Researcher: The target is toxin RelE from Bacteroidales.

Target sequence: MGRFKEDTACCPTLGMSLLLSAKSNTVKIRGAEILNDCCERHADVRTALIKWIQFVSRASWKNHSELKRDFPSADYVGGDRYVFNIRGNRYRLICVAVFFAGRLDIRFIGTHAEYDKINAQTI

Starting minibinder: DELLEELRDLEALYRFIANYFEEKIENGGDGDDDDDDDDDEDLEEMYAFYLELAEEYRELAARVAAQ

The predicted pose of the binder on its target:
């Protein structure tokens, strides 16, 4: 839950010396445009999103159980899709998890009311 | 091309993060007491780190696209 803050390993053993072909077992996030669009509409979500991104980018999830260990409140809704709560329960973030590739594909972020209007299993 | 798209997505992600820290620096960091003691120096280091990372992915994507 708050594990991210105990260590300053925000650094860049992966990033700065990222060899042009170096392998990484950490999660790669796709779809930054969707996150940026939400932050432009809702400035209050940005800090929580940044902290979520920083934590997830350093995680190494091989399966559902490891993801749920880090995010117990994330809901699996089928189709390899997970719903995260951002900024408490104000925002819902939907990702498709591709565990064998170490990737999360962002599909949606919005307020709770916006989430009620979409189909999390198909968006 | 999946590799090229992935590299461009990574560039965009890290630039999004860098822009957040740039705005915090320009706005003086909200200035509240909940910040950790190393906020100002961490903000500039975070900005520089993520900006350089985004630039590295941009260059890598350009090299892949030119191949």
């Amino acid at each position: 839950m708050g594990r991210f803050k105990e260590d300053t390993a925000c650094c860049p053993t992966l990033g700065m010396s990222l060899l042009l072909s170096a392998k990484s077992n950490t999660v790669k996030i796709r779809g930054a445009e969707i996150l940026n669009d939400c932050c432009e509409r809702h400035a209050d979500v940005r800090t929580a999103l940044i902290k979520w991104i920083q934590f997830v980018s350093r995680a190494s999830w091989k399966n559902h159980s490891e993801l749920k260990r880090d995010f117990p409140s994330a809901d699996y809704v089928g189709g390899d899709r997970y719903v995260f709560n951002i900024r408490g329960n104000r925002y819902r973030l939907i990702c498709v998890a591709v565990f064998f590739a170490g990737r999360l594909d962002i599909r949606f972020i919005g307020t709770h009311a916006e989430y009620d209007k979409i189909n999390a299993q198909t968006i | 091309d999946e590799l090229l798209e992935e590299l461009r997505d990574l560039e965009a992600l890290y630039r999004f993060i860098a822009n957040y820290f740039e705005e915090k620096i320009e706005n003086g960091g909200d200035g509240d007491d909940d910040d950790d003691d190393d906020d100002d120096e961490d903000l500039e280091e975070m900005y520089a780190f993520y900006l350089e990372l985004a630039e590295e992915y941009r260059e890598l994507a350009a090299r892949v696209a030119a191949q």

Modeller: Every structure and binding outcome discussed here is a computational prediction, not a measurement.

Researcher: The first step makes L7Y and L10Q in the binder's first helix. What happens?

Modeller: The pair is predicted to improve binding and becomes the working design. L10 only grazed the target's I29, whereas Q10 hydrogen-bonds to that residue's backbone and lies against the target's K28. Position 7 makes no lasting contact either way. The glutamine amide is a plausible cause, but the mutations come together and the pose shifts.

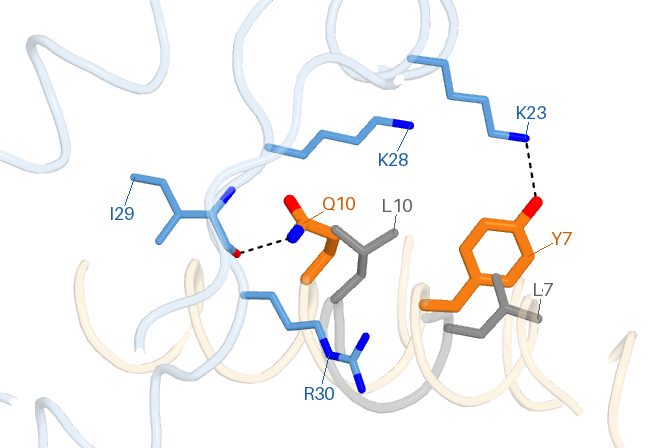
L10Q and L7Y near target K28, I29 and R30, with old side chains gray, new ones orange and target residues blue. The close-ups each come from a single predicted structure, whose polar contacts are dashed; the description keeps to bonds found in a majority of the models.

Researcher: What about Q10S with F49T, in the second helix?

Modeller: Predicted binding is about the same, so the working design stays. Serine gives up the glutamine's contacts, while threonine touches the target's L18 as phenylalanine did, in a shifted pose.

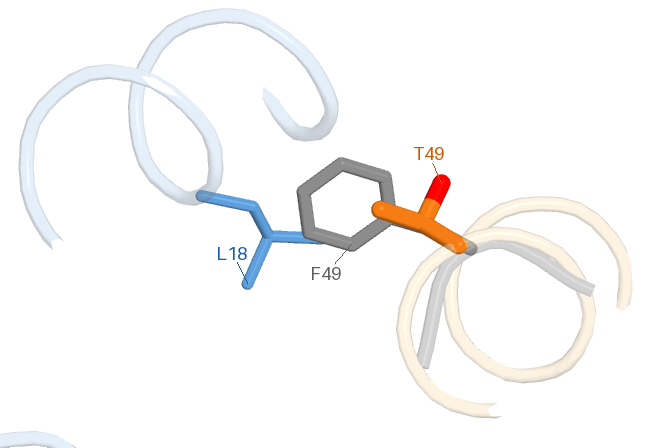
F49T beside target L18, with the old binder overlaid on the new pose.

Researcher: And Y20N in the first helix, with D35W in the loop?

Modeller: The model sees little difference, and neither is kept. Asparagine still meets the target's R46 and I50 but loses the tyrosine's contact and hydrogen bond with T47. The tryptophan newly reaches the target's K51, and the binder shifts so that its D9 bonds to the backbone of target G31 and A32. Gains may offset losses.

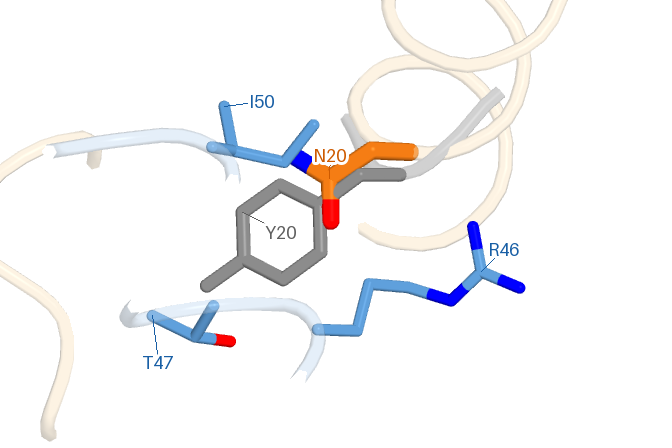
Y20N with target R46, T47 and I50.

Researcher: What does Q10S do alone?

Modeller: It gives a poorer predicted binder and is dropped. Serine seems too short to reach the target's K28 or the I29 backbone. The contacts don't explain why the same loss was tolerated alongside F49T.

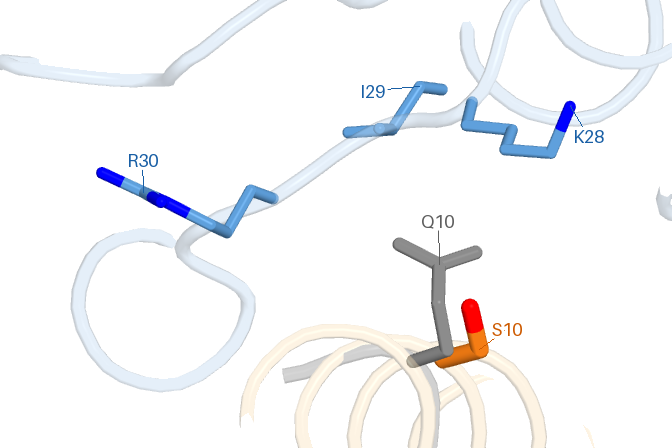
Q10S near target K28, I29 and R30.

Researcher: Next come F16L and I17R, both in the first helix.

Modeller: That design is far less likely to bind, by the model, and is discarded. F16 lay against the target's L35, N36, C39, I50 and I53, and I17 shared those isoleucines. The mutant cannot be placed reliably. Shrinking the ring and putting a charge on a greasy patch could each contribute.

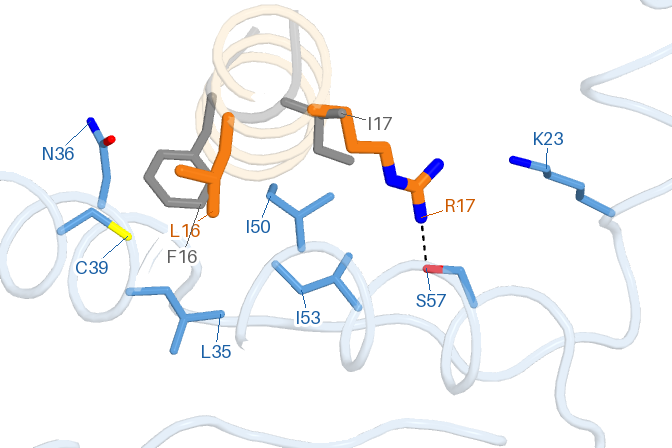
F16L and I17R with target residues including L35, C39, I50 and I53.

Researcher: How about F16Y, with E52N in the second helix?

Modeller: Predicted binding hardly moves, so we keep the working design. Tyrosine retains the target's N36, C39 and I50, trading L35 and I53 for R46 as the pose shifts. Position 52 loses only a faint touch on the target's L14. Another aromatic ring appears acceptable at 16.

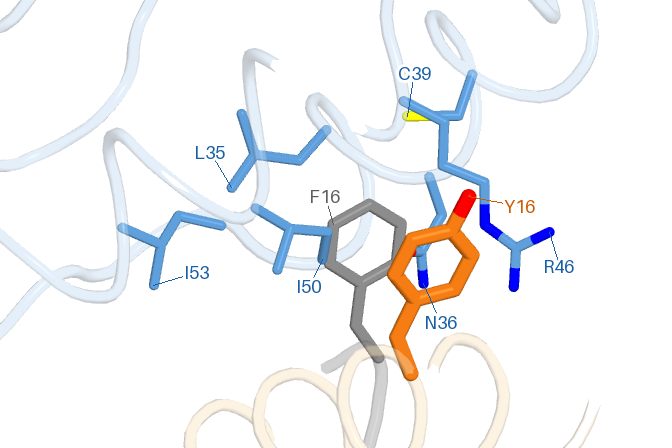
F16Y among target L35, N36, C39, R46, I50 and I53.

Researcher: And Q10L, with E41D in the second helix?

Modeller: Together they are predicted to impair binding and are set aside. Leucine cannot hydrogen-bond through its side chain and merely brushes the target's K28 and I29. Neither acid at 41 engages the target, so I suspect the lost glutamine, as with Q10S.

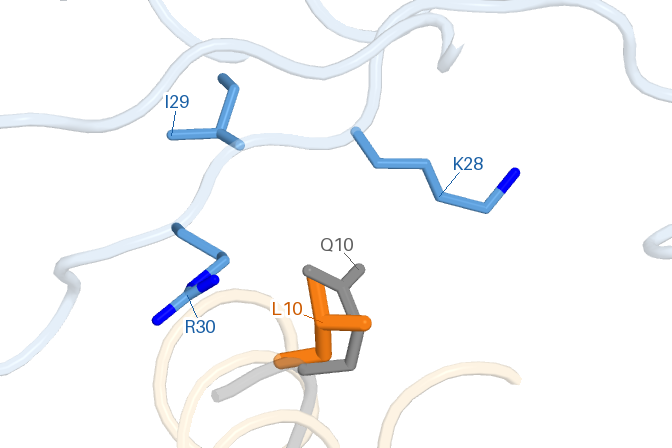
Q10L near target K28, I29 and R30.

Researcher: What does D9T do in the first helix?

Modeller: It makes a poorer predicted binder, so aspartate stays. Threonine still lies against the target's R30 but cannot form the salt bridge. That loss may matter, as may threonine's weak preference for helices.

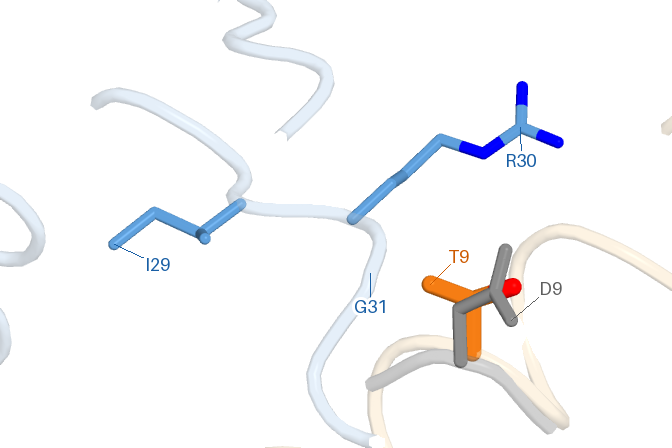
D9T beside target I29, R30 and G31.

Researcher: Now E52Q and L60Y, both in the second helix?

Modeller: The design is about as likely to bind, by the model, and is not adopted. Position 52 swaps a glancing contact with the target's L14 for one with G15, and neither residue at 60 engages the target.

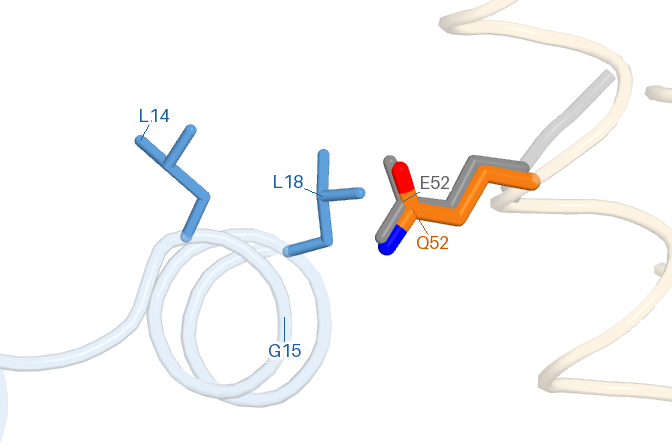
E52Q near target L14, G15 and L18.

Researcher: What about D37P in the loop?

Modeller: It leaves predicted binding essentially unchanged and isn't kept. Neither residue holds on to the target. The neighbouring D36 gains a salt bridge with the target's K51, with no evident benefit.

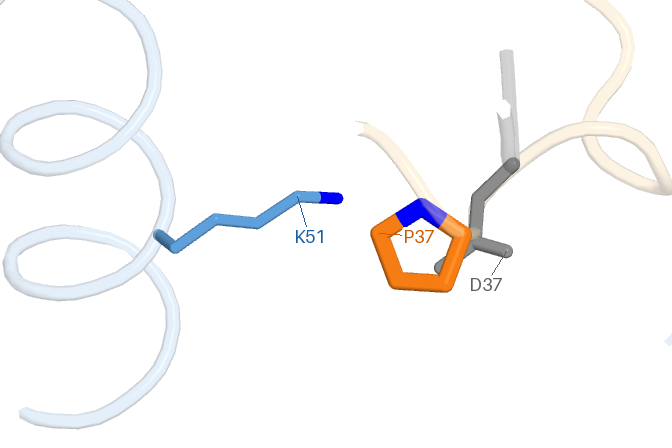
D37P near target K51, with the old binder overlaid on the new pose.

Researcher: And E52F?

Modeller: This is neither a better nor a poorer predicted binder, so glutamate remains. The pose shifts, but the ring finds no steady partner where glutamate skimmed the target's L14. A hydrophobic side chain presumably needs a surface to bury against.

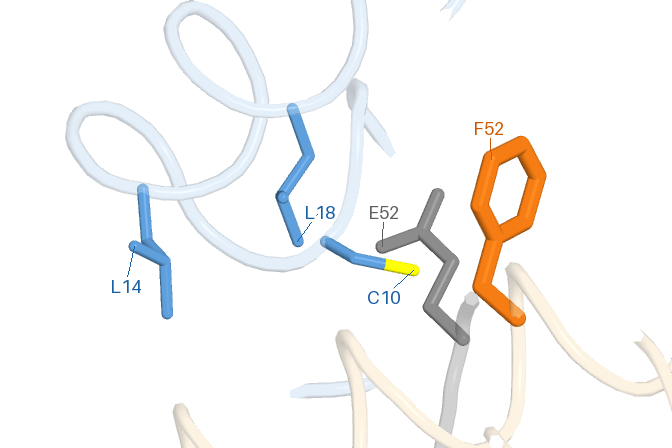
E52F near target C10, L14 and L18.

Researcher: What happens with I17V in the first helix?

Modeller: It is predicted to improve binding greatly and becomes the working design. Valine, one carbon smaller, keeps the contacts with the target's I50 and I53, and the binder's Y14 now reaches the target's S57. Perhaps the helix seats more snugly, though the contacts change little for so large an effect.

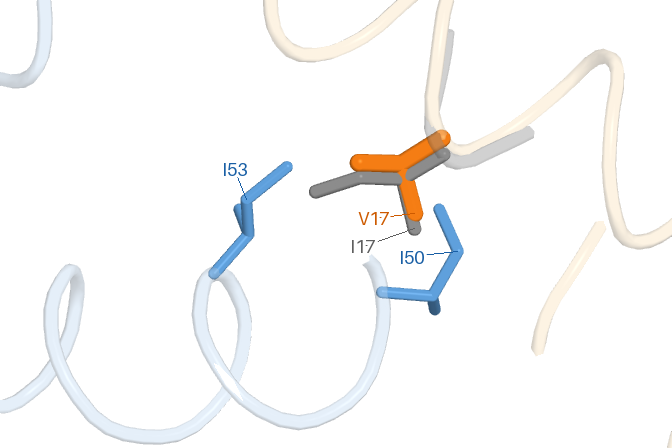
I17V against target I50 and I53.

Researcher: Next is D9W, with Y50T in the second helix.

Modeller: The result is a much poorer predicted binder, and we discard it. Tryptophan touches the target's R30 and R103 but forfeits the salt bridge. Threonine loses the tyrosine's packing and hydrogen bond with the target's Q54. As the pose shifts, the binder's E5 loses its salt bridge to R30, and E6 and Q10 come away from the target's K28. Either mutation could be responsible.

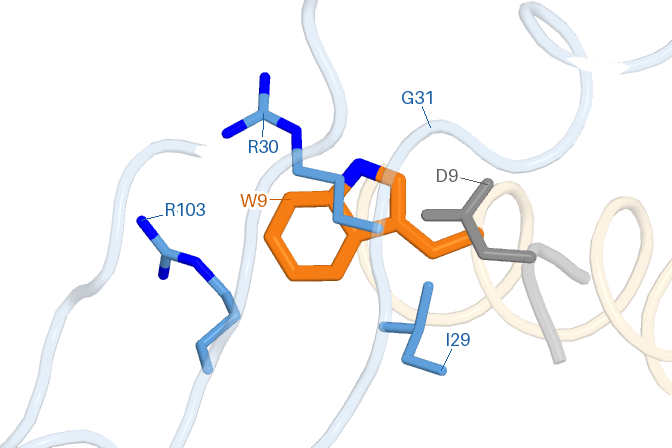
D9W near target I29, R30, G31 and R103.

Researcher: How does L53W fare, in the second helix?

Modeller: Predicted binding stays level, so leucine is retained. The bulkier ring meets the target's L19 instead of L18. In the shifted pose, the binder's D9 gains backbone hydrogen bonds, while its E5, L13 and Y14 lose contacts. It looks like an even trade.

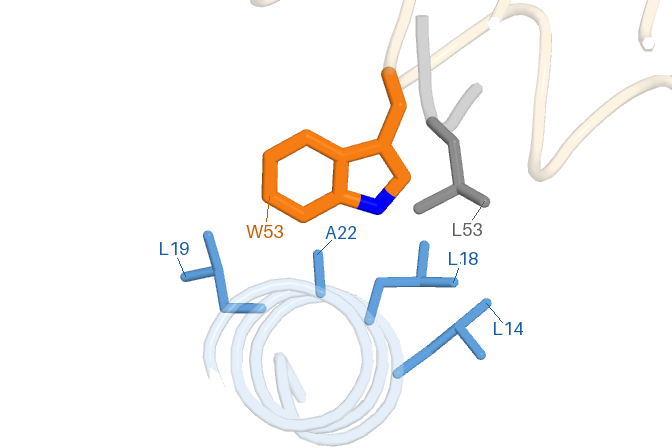
L53W among target L14, L18, L19 and A22.

Researcher: And Y50F?

Modeller: That is predicted to impair binding, so tyrosine stays. The ring still rests on the target's Q54, but without the hydroxyl the hydrogen bond goes. The pose also shifts, and the binder's E5 and D9 lose their salt bridges to the target's R30, although D9 gains backbone bonds. The hydroxyl may help position the whole binder.

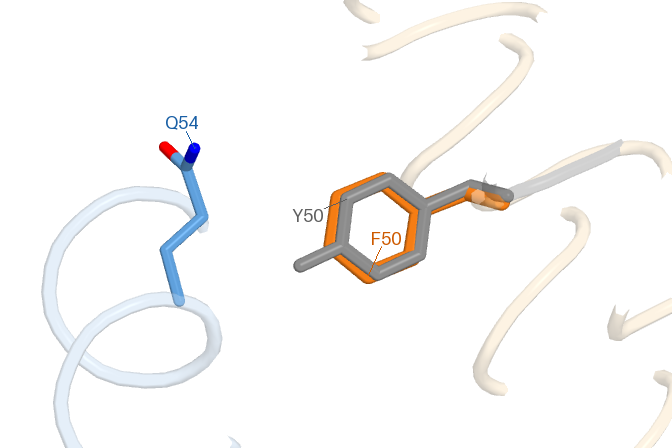
Y50F beside target Q54, with the old binder overlaid on the new pose.

Researcher: What about D39S in the loop?

Modeller: It makes no appreciable difference to predicted binding and is left out. Neither side chain has a steady partner on the target.

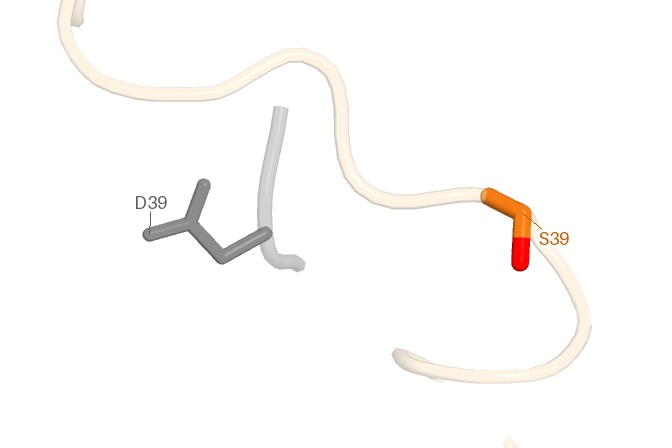
D39S, with the old binder overlaid on the new pose and no target residue close enough to draw.

Researcher: And D9A with L13I, both in the first helix?

Modeller: This design is more likely to bind, by the model, and becomes the working design. Alanine still touches the target's R30, and isoleucine keeps leucine's partners, the target's I29, A32 and I53. The pose shifts, and the salt bridges from binder positions 5 and 9 to R30 disappear. So the aspartate is dispensable here, despite the D9T result. Alanine's small size and liking for helices might help, or isoleucine might fit better, but I cannot separate the two.

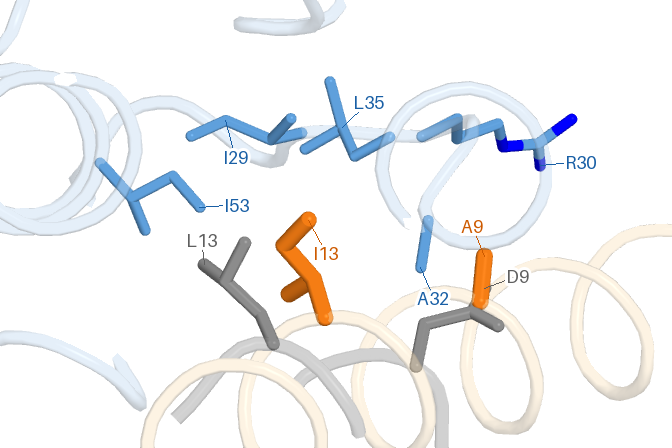
L13I and D9A with target I29, R30, A32, L35 and I53.

Researcher: What do Q10K and V17S do?

Modeller: They are predicted to impair binding severely and are rejected. The model finds no dependable arrangement for the complex. Lysine replaces the glutamine bonded to the target's I29 and could be repelled by nearby K28 and R30. Serine takes hydrophobic cover from the target's I50 and I53. Both are plausible causes.

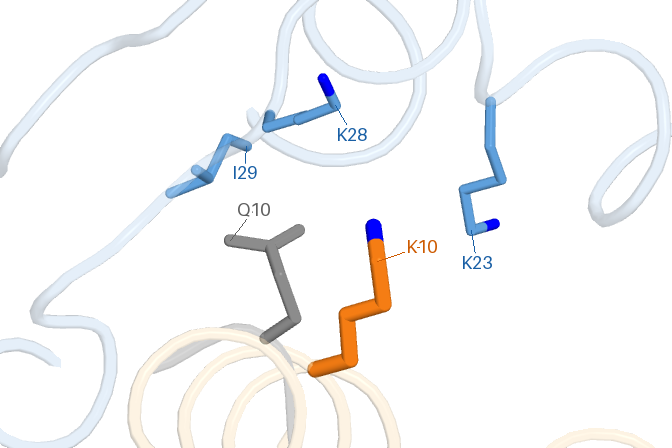
Q10K near target K23, K28 and I29.

Researcher: How about E2N in the first helix and E56I in the second?

Modeller: Predicted binding is much as before, and the working design stands. The pose shifts, but position 2 only grazes the target's R30 either way, and position 56 loses just a faint contact with the target's K23.

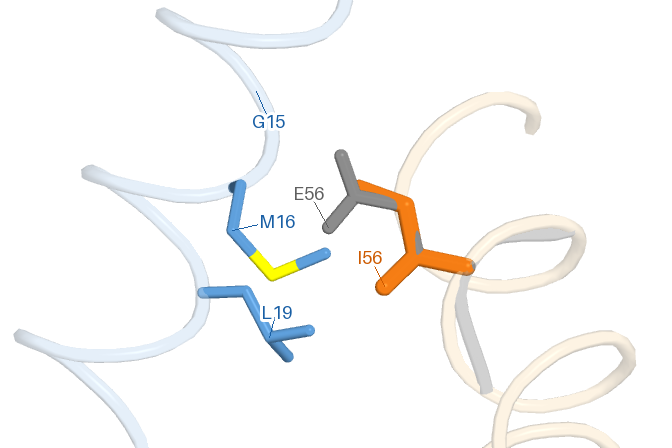
E56I near target G15, M16 and L19, with the old binder overlaid on the new pose.

Researcher: Which design comes out best overall?

Modeller: The one carrying L7Y, D9A, L10Q, L13I and I17V. It is a far better predicted binder than the start, with a confidently modelled interface.

Final sequence: DELLEEYRAQEAIYRFVANYFEEKIENGGDGDDDDDDDDDEDLEEMYAFYLELAEEYRELAARVAAQ

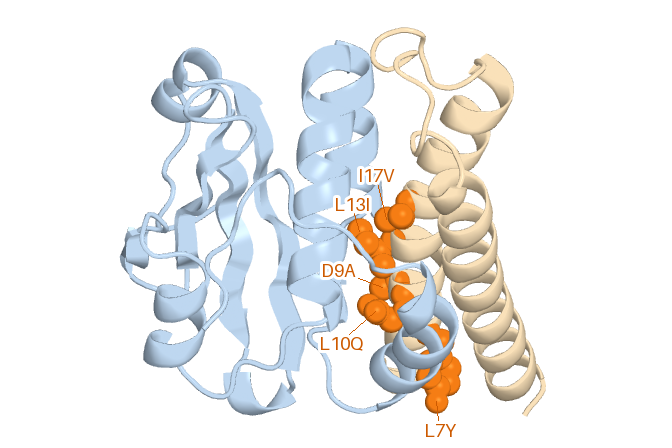
The final complex, with the target pale blue, the binder pale orange and the side chains that differ from the start as orange spheres.

Researcher: So what does this target want from a binder?

Modeller: The predictions favor a hydrophobic face on the first helix: isoleucine at 13, an aromatic ring at 16 and compact valine at 17, covering the target's patch around I29, L35, I50 and I53. Polar contacts flank it. The binder's Q10 bonds to the target's I29 backbone, E6 pairs with K28 and R30, Y20 bonds to T47, and E23 pairs with R46. Of these, glutamine at 10 has the clearest support. Alanine at 9 suits the design when accompanied by I13.

On the second helix, the predictions favor tyrosine at 50 beside the target's Q54, although its hydrogen bond is absent from the final model. The binder's F49 and L53 cover the target's helix from G15 to A22 and appear more tolerant of change.

They argue against serine or leucine at 10, threonine at 9 and removing the hydroxyl at 50. Polar or charged residues at 17 are also suspect, though seen only in paired mutations. Changes in the loop and at position 52 offer little predicted gain.